Researcher: How does an antibody grip a patch where exposed phenylalanines and prolines lie among aspartates and an arginine? It has to cover greasy surface while satisfying the charges. The target is a Barwin domain-containing protein from Sordariomycetes.

Target: MFSKTIVLAAVAAFTTSVVAKTGDMTFFTPGLGACGGTDNEGSAVVALNPVDYAGGANCGRWITIQGNGHQTAARVVDLCPGCSDGDIDVSPAIFDDIAPLDVGRTQVNWFFQ

Starting antibody Fv: VH: EVQLVESGGGLIQPGGSLRLSCAASGLTVSSNNMHWVRQAPGKGLEWVSVLGFFGITNYADSVKGRFTISRNNSKNTLYLQMNSLRAEDTAIYYCARDHHKILDSWGQGTLVTVSS VL: DIQMTQSPSSVSASVGDRVTITCRASQGIRSYLAWYQQKPGKAPQLLIYAAYLLQSGVPPRFSGSGSGTDFTLTITSLQPEDFASYYCQQQYGIFSWTFGGGTKVEIK

Predicted structure:
Amino acid sequence: MFSKTIVLAAVAAFTTSVVAKTGDMTFFTPGLGACGGTDNEGSAVVALNPVDYAGGANCGRWITIQGNGHQTAARVVDLCPGCSDGDIDVSPAIFDDIAPLDVGRTQVNWFFQ
Amino acid sequence: EVQLVESGGGLIQPGGSLRLSCAASGLTVSSNNMHWVRQAPGKGLEWVSVLGFFGITNYADSVKGRFTISRNNSKNTLYLQMNSLRAEDTAIYYCARDHHKILDSWGQGTLVTVSS
Amino acid sequence: DIQMTQSPSSVSASVGDRVTITCRASQGIRSYLAWYQQKPGKAPQLLIYAAYLLQSGVPPRFSGSGSGTDFTLTITSLQPEDFASYYCQQQYGIFSWTFGGGTKVEIK
């Protein structure tokens, strides 16, 4: 489900906005990540493109991922250096929630929770 | 530190077979996407094959049906079985690991020469 | 497969010159493009990834730009150690990562 969060970032910052991003999702083998922890293929984890990784500022945050009529969530644990802006690289478990692994790359909408 | 060491190259006649090995240390072959890339003498780089950690494989059209990528997990070693070799397969063969959409580790290469 | 067309195939330049190498993809690849440097007798080394980000240890005289189909590697103030071949590579294909034809940079 999309839009759990509605935003206002101004002075009143008492409401949450959903700043949805559209990008490609691929998958990788988790291990020791740039955020300092260790994960595996079954962990619910994501590596962010360099812009959204923001130098580690978003480590530990959760994102909601929507694509192909499915929804899932993943915790930011790593940097994807090769990813284009807006793209994410997820564990196989998270990719498989959205599309079969042999698809390899699929477009998603995602946002920080 | 990651090290990848290729071996098994040599001189072979057309139609022959060779198996290349890539012994890895500092990474686990079965947990990574592993690639073979080749370079003919005086020519550019050509991607050859990938073995994904989930067992997904793919090959360049030029080698499909003749080459097979595989691994032995207990030896932490990647292989390239090359059958029906042709003169145009003459090249230095490199193995490489991709991580987050970059080839961040490369071996030194092993030379395969296919000639009569 | 995504075809990568790289030009020029070679260039002769003097120390201190600006060298520009271009790479064109047969379809959009967003910023999934890497540049490699290869010196004679050595394995290729990653220079730039994600079209514009420098690998650790790469001098700032190297820069990359572009997205979509058209990409450029620029070397400002060419140095003697930059004599090498340079290759682009698309990484947008999930199971097929093709290289450009290469550019040999020769220092006069």

Modeller: All structures and binding effects here are a prediction model's presumably sensible guesses, not measurements. Numbering is sequential along each chain. Antibody residues are marked heavy-chain or light-chain, and the rest are the target's.

Researcher: What does changing heavy-chain isoleucine 56 to methionine do?

Modeller: The isoleucine rests against the target's Asp102. The modelled interface holds steady, so the start remains the running best. Methionine meets the same residue.

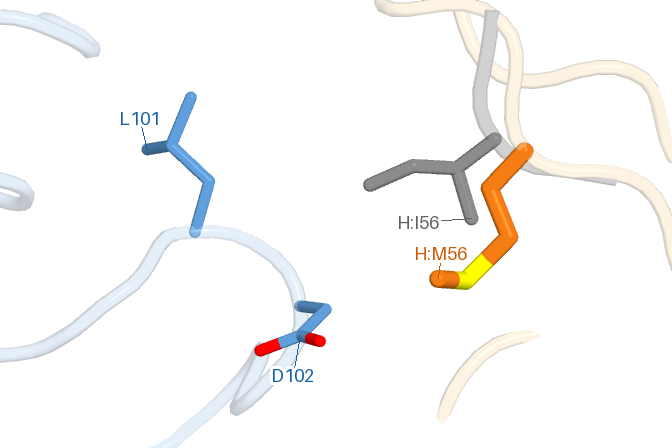
Heavy-chain isoleucine 56 (gray) to methionine (orange), with target Leu101 and Asp102 in blue. Here and below, any dashes link polar atoms that lie close in one sampled model; a bond that most other predictions lack is treated as absent in the text.

Researcher: And heavy-chain phenylalanine 54 to tryptophan?

Modeller: The phenylalanine lies against Pro92 and Leu101. This variant comes out about level and is set aside. Tryptophan trades both contacts for Phe27, apparently an even exchange.

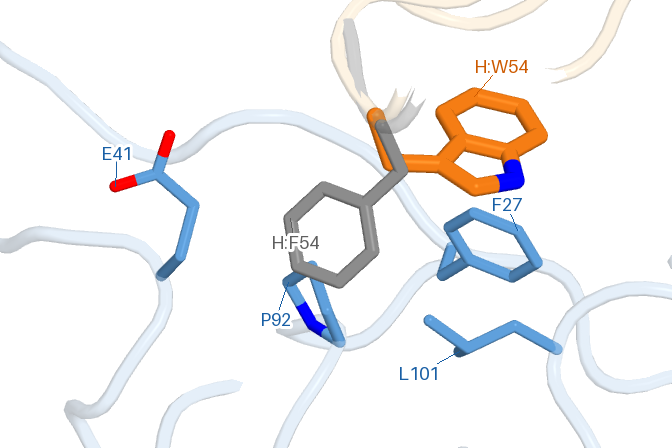
Heavy-chain phenylalanine 54 to tryptophan, with target Phe27, Pro92 and Leu101.

Researcher: What about light-chain tyrosine 92 to proline?

Modeller: The tyrosine leans on Arg105 and hydrogen-bonds to it through its own backbone. The modelled interface deteriorates. Proline keeps the bond but loses the packing, and heavy-chain Lys101 now sits near the like-charged Arg105. Both effects may contribute.

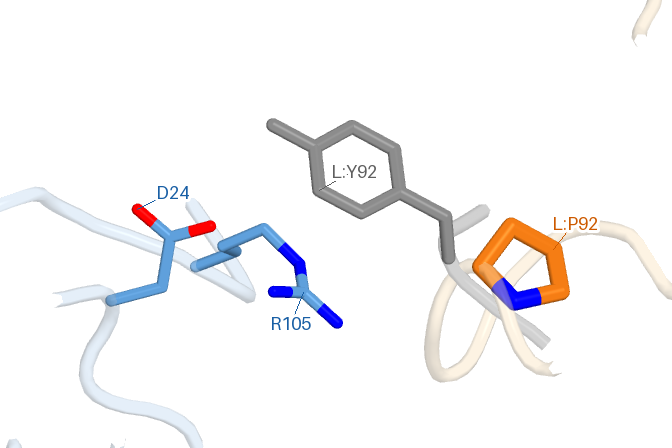
Light-chain tyrosine 92 to proline, with target Asp24 and Arg105.

Researcher: Light-chain phenylalanine 95 to tyrosine?

Modeller: The ring only grazes Gly104. Little changes, and the running best stands. Tyrosine grazes it too, its hydroxyl apparently finding no partner.

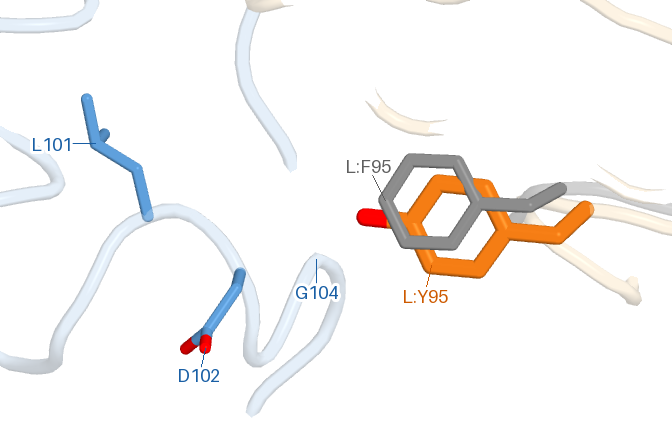
Light-chain phenylalanine 95 to tyrosine, with target Asp102 and Gly104.

Researcher: How does heavy-chain asparagine 33 to phenylalanine fare?

Modeller: The asparagine has no lasting contact with the target. The modelled interface improves, making this the running best. The new ring meets Phe27, as heavy-chain Ile56 and light-chain Phe95 now do. A hydrophobic cluster probably forms, shielding that target ring from water.

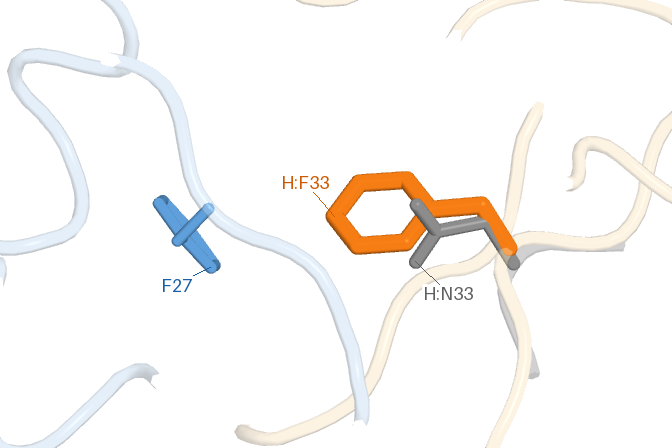
Heavy-chain asparagine 33 to phenylalanine, with target Phe27.

Researcher: And heavy-chain lysine 101 to arginine?

Modeller: The lysine forms a salt bridge with Asp89, hydrogen-bonds to the Phe27 backbone and touches Thr26 and Gly82. With arginine, the modelled interface deteriorates. Of those contacts only Thr26 survives, and the charge lies near Arg105. The broader guanidinium group seemingly cannot take lysine's place.

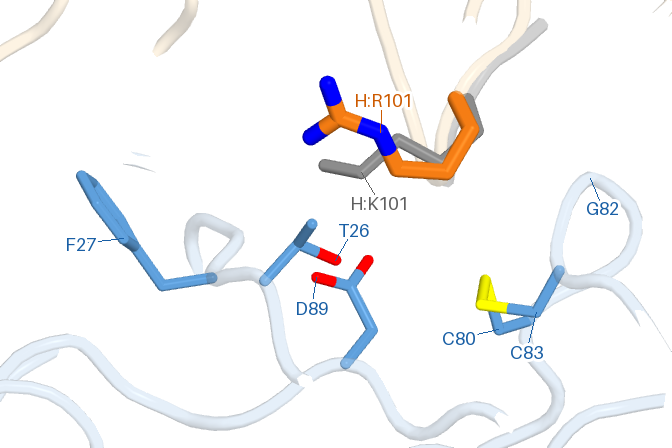
Heavy-chain lysine 101 to arginine, with target Thr26, Phe27 and Asp89.

Researcher: Heavy-chain asparagine 32 to lysine?

Modeller: The asparagine just brushes Thr29. The result is much the same, so asparagine stays. Lysine also only brushes Thr29, with no target partner for its charge.

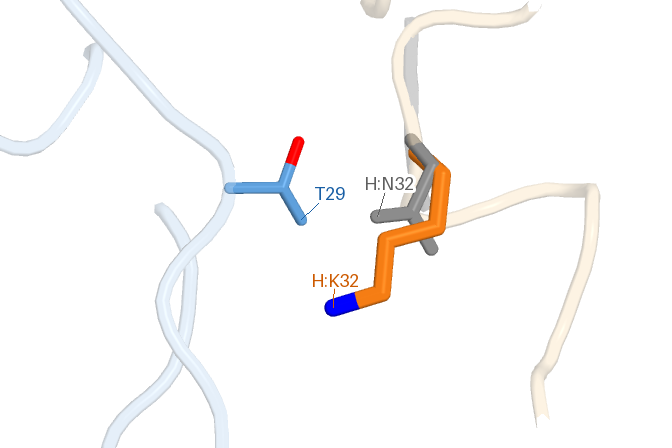
Heavy-chain asparagine 32 to lysine, with target Thr29.

Researcher: What happens with heavy-chain phenylalanine 53 to serine?

Modeller: That ring covers Phe27, Phe28, Thr29 and Pro92. The modelled interface improves, and serine joins the running best. It still touches Phe27 and hydrogen-bonds to Thr29, while heavy-chain Lys101 gains a bond to Thr26. For all its contacts, the ring may have crowded this spot.

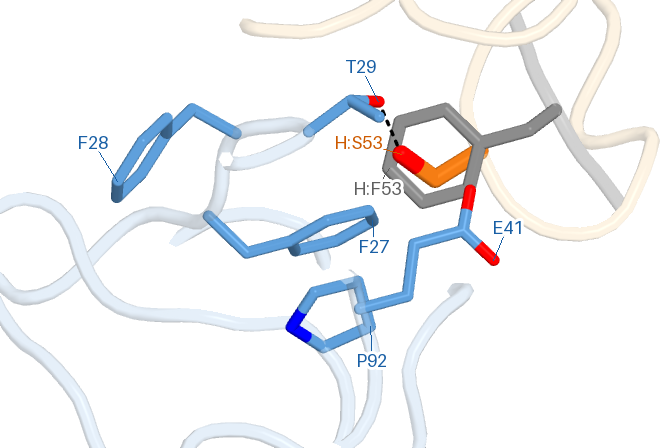
Heavy-chain phenylalanine 53 to serine, with target Phe27, Phe28, Thr29 and Pro92.

Researcher: Heavy-chain serine 31 to aspartate?

Modeller: In the running best, this serine scarcely reaches Thr29. The change makes no real difference and is left out. Aspartate stays equally peripheral.

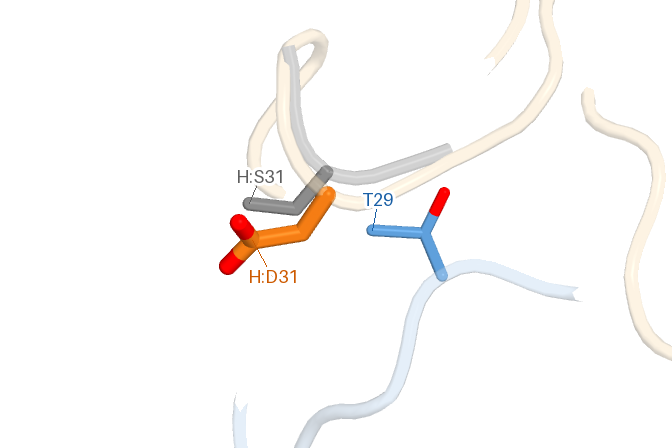
Heavy-chain serine 31 to aspartate, with target Thr29.

Researcher: What about light-chain phenylalanine 95 to leucine?

Modeller: By now the ring touches Phe27, Asp102 and Gly104. Here the modelled interface improves, and leucine is carried forward. It keeps only Asp102, but heavy-chain Ser53 gains a hydrogen bond to the Phe28 backbone and contacts with Glu41 and Pro92. Less bulk perhaps lets the heavy chain settle closer, which tyrosine would not offer.

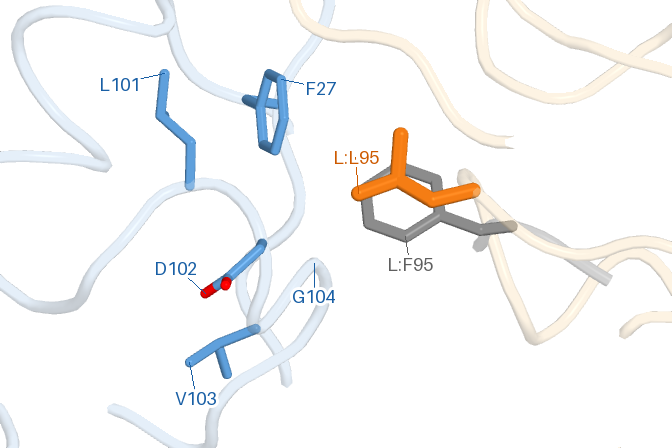
Light-chain phenylalanine 95 to leucine, with target Phe27, Asp102 and Gly104.

Researcher: And heavy-chain asparagine 32 to lysine on this background?

Modeller: The asparagine still only skims Thr29. This time the modelled interface deteriorates. Lysine skims it too, so its own contacts explain nothing. However, heavy-chain Ser53 loses its Phe28 bond, and both it and heavy-chain Ile56 leave Phe27. A change tolerated earlier may disturb the newer fit.

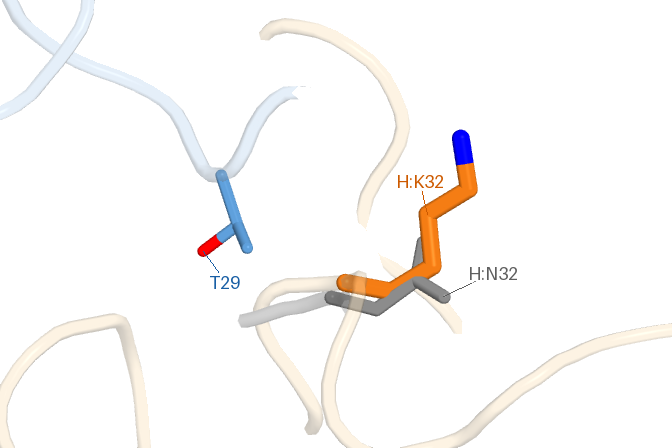
Heavy-chain asparagine 32 to lysine, with target Thr29.

Researcher: Heavy-chain phenylalanine 54 to proline?

Modeller: The phenylalanine now touches Glu41, Pro92, Ala93 and Leu101, and its backbone hydrogen-bonds to Glu41. The variant roughly ties, leaving the running best in place. Proline retains packing against Glu41 and Pro92. Heavy-chain Ser53 loses both hydrogen bonds, suggesting that its smallness matters more than they do.

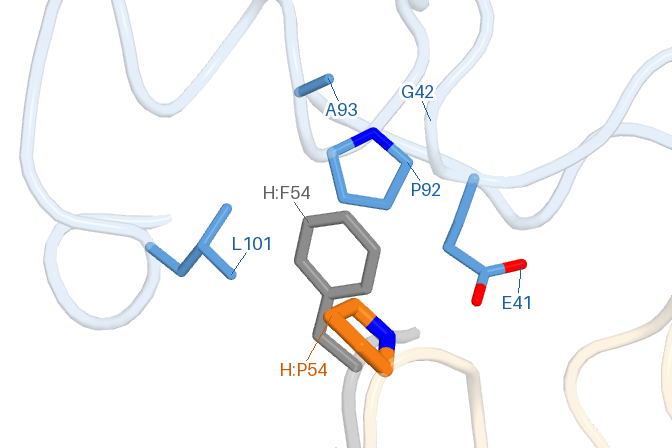
Heavy-chain phenylalanine 54 to proline, with target Glu41, Pro92, Ala93 and Leu101.

Researcher: How does heavy-chain isoleucine 56 to methionine do now?

Modeller: The isoleucine sits against Phe27 and Leu101. Again the modelled interface is essentially unchanged, and isoleucine stays. Methionine keeps both contacts and adds Asp102, to no evident benefit.

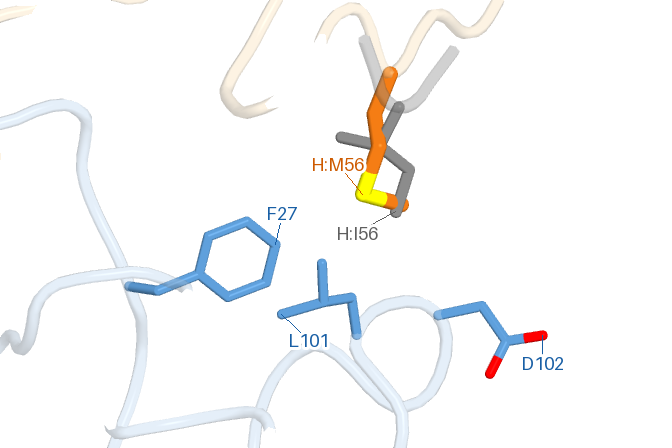
Heavy-chain isoleucine 56 to methionine, with target Phe27, Leu101 and Asp102.

Researcher: And heavy-chain serine 53 to tyrosine?

Modeller: The serine nestles among Phe27, Glu41 and Pro92, bonding to Thr29 and the Phe28 backbone. The modelled interface deteriorates sharply. Tyrosine loses both bonds and the Phe27 contact, heavy-chain Phe33 leaves Phe28, and heavy-chain Phe54 loses its Glu41 bond. As with the original phenylalanine, a ring seems too large here.

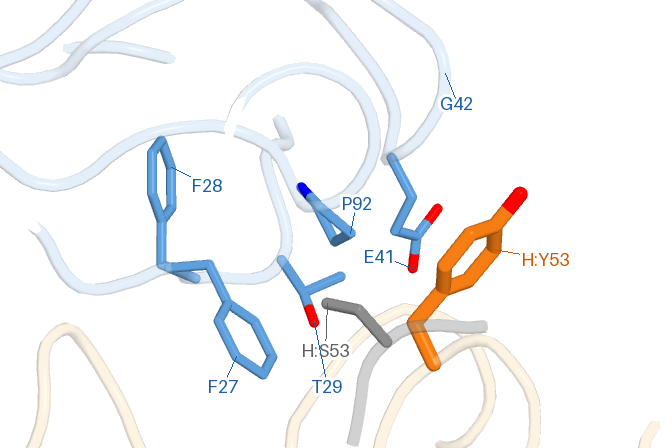
Heavy-chain serine 53 to tyrosine, with target Phe27, Phe28, Thr29 and Glu41.

Researcher: Heavy-chain phenylalanine 54 to isoleucine?

Modeller: The phenylalanine still spans Glu41, Pro92, Ala93 and Leu101. The outcome is about even, so it remains. Isoleucine touches the first two and keeps the backbone bond to Glu41, so the farther contacts look dispensable.

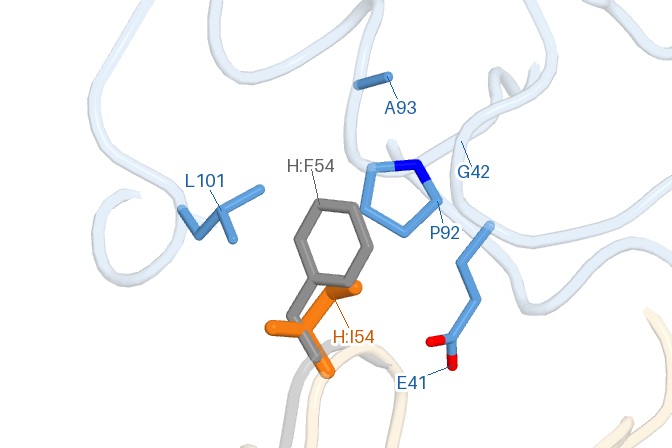
Heavy-chain phenylalanine 54 to isoleucine, with target Glu41, Pro92, Ala93 and Leu101.

Researcher: What about light-chain tyrosine 49 to glycine?

Modeller: This framework tyrosine lies over Pro81 and Gly82. Without it, the modelled interface deteriorates. Glycine hardly reaches Pro81, and heavy-chain Phe33 and Ser53 lose contacts, though hydrogen bonds appear elsewhere. The ring likely gives this target loop a broad surface to rest on.

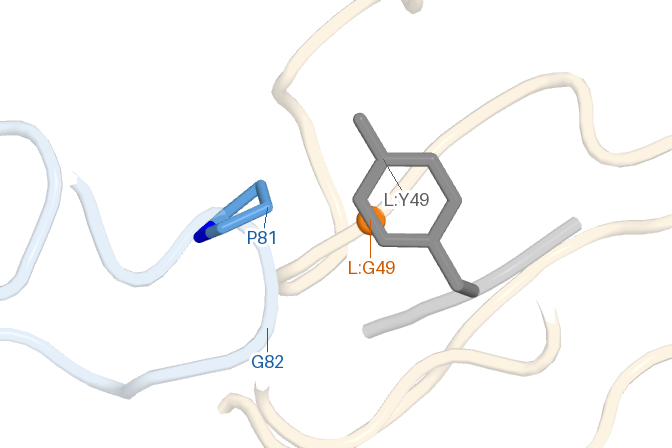
Light-chain tyrosine 49 to glycine, with target Pro81 and Gly82.

Researcher: And light-chain tyrosine 92 to glutamate?

Modeller: The tyrosine still holds Arg105 through packing and a backbone hydrogen bond. The modelled interface deteriorates greatly. Glutamate keeps the bond and forms a salt bridge with Arg105, but lands near the negative Asp24. Lost packing probably hurts, as with proline, and repulsion may add to the cost.

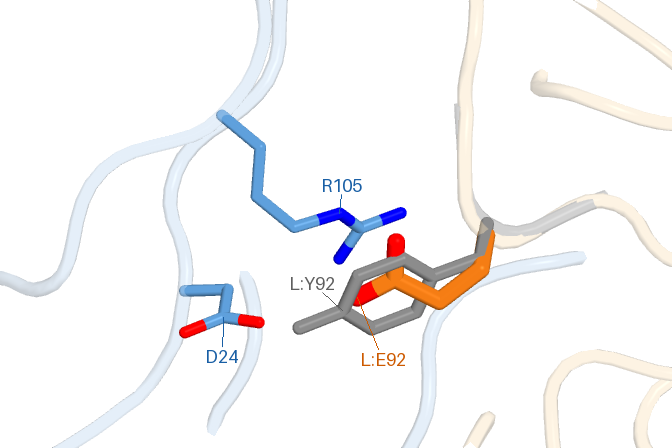
Light-chain tyrosine 92 to glutamate, with target Asp24 and Arg105.

Researcher: Which design comes out best overall?

Modeller: It combines heavy-chain asparagine 33 to phenylalanine, heavy-chain phenylalanine 53 to serine and light-chain phenylalanine 95 to leucine. Its modelled interface improves greatly on the start and is predicted with confidence.

Final design: VH: EVQLVESGGGLIQPGGSLRLSCAASGLTVSSNFMHWVRQAPGKGLEWVSVLGSFGITNYADSVKGRFTISRNNSKNTLYLQMNSLRAEDTAIYYCARDHHKILDSWGQGTLVTVSS VL: DIQMTQSPSSVSASVGDRVTITCRASQGIRSYLAWYQQKPGKAPQLLIYAAYLLQSGVPPRFSGSGSGTDFTLTITSLQPEDFASYYCQQQYGILSWTFGGGTKVEIK

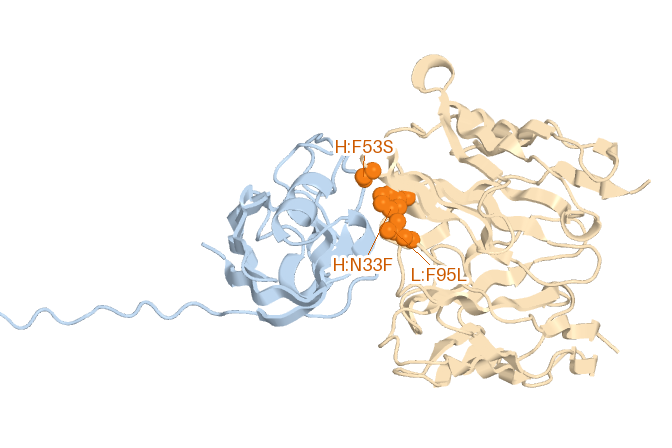
The final complex, with the target pale blue, the antibody pale orange and the changed side chains as orange spheres.

Researcher: So what does this target want from a binder?

Modeller: The predictions favor hydrophobic cover for Phe27 and Phe28, with an aromatic ring at heavy-chain 33, a small serine at heavy-chain 53 and leucine rather than a ring at light-chain 95. They favor lysine at heavy-chain 101 for Asp89, and tyrosines at light-chain 49 and 92 against Pro81 and Arg105.

Heavy-chain His100 hydrogen-bonds to Asp78 and Asp89, light-chain Arg30 pairs with Asp24 and Asp87, and light-chain Tyr32 bonds to Asp87, though no variant tests these. Heavy-chain 31, 54 and 56 tolerate the substitutions tried.

The predictions disfavor rings at heavy-chain 53, arginine at heavy-chain 101, glycine at light-chain 49, proline or glutamate at light-chain 92 and, in the final setting, lysine at heavy-chain 32. At this site, a side chain that leaves room for its neighbors appears to be worth more than one that simply touches more of the target.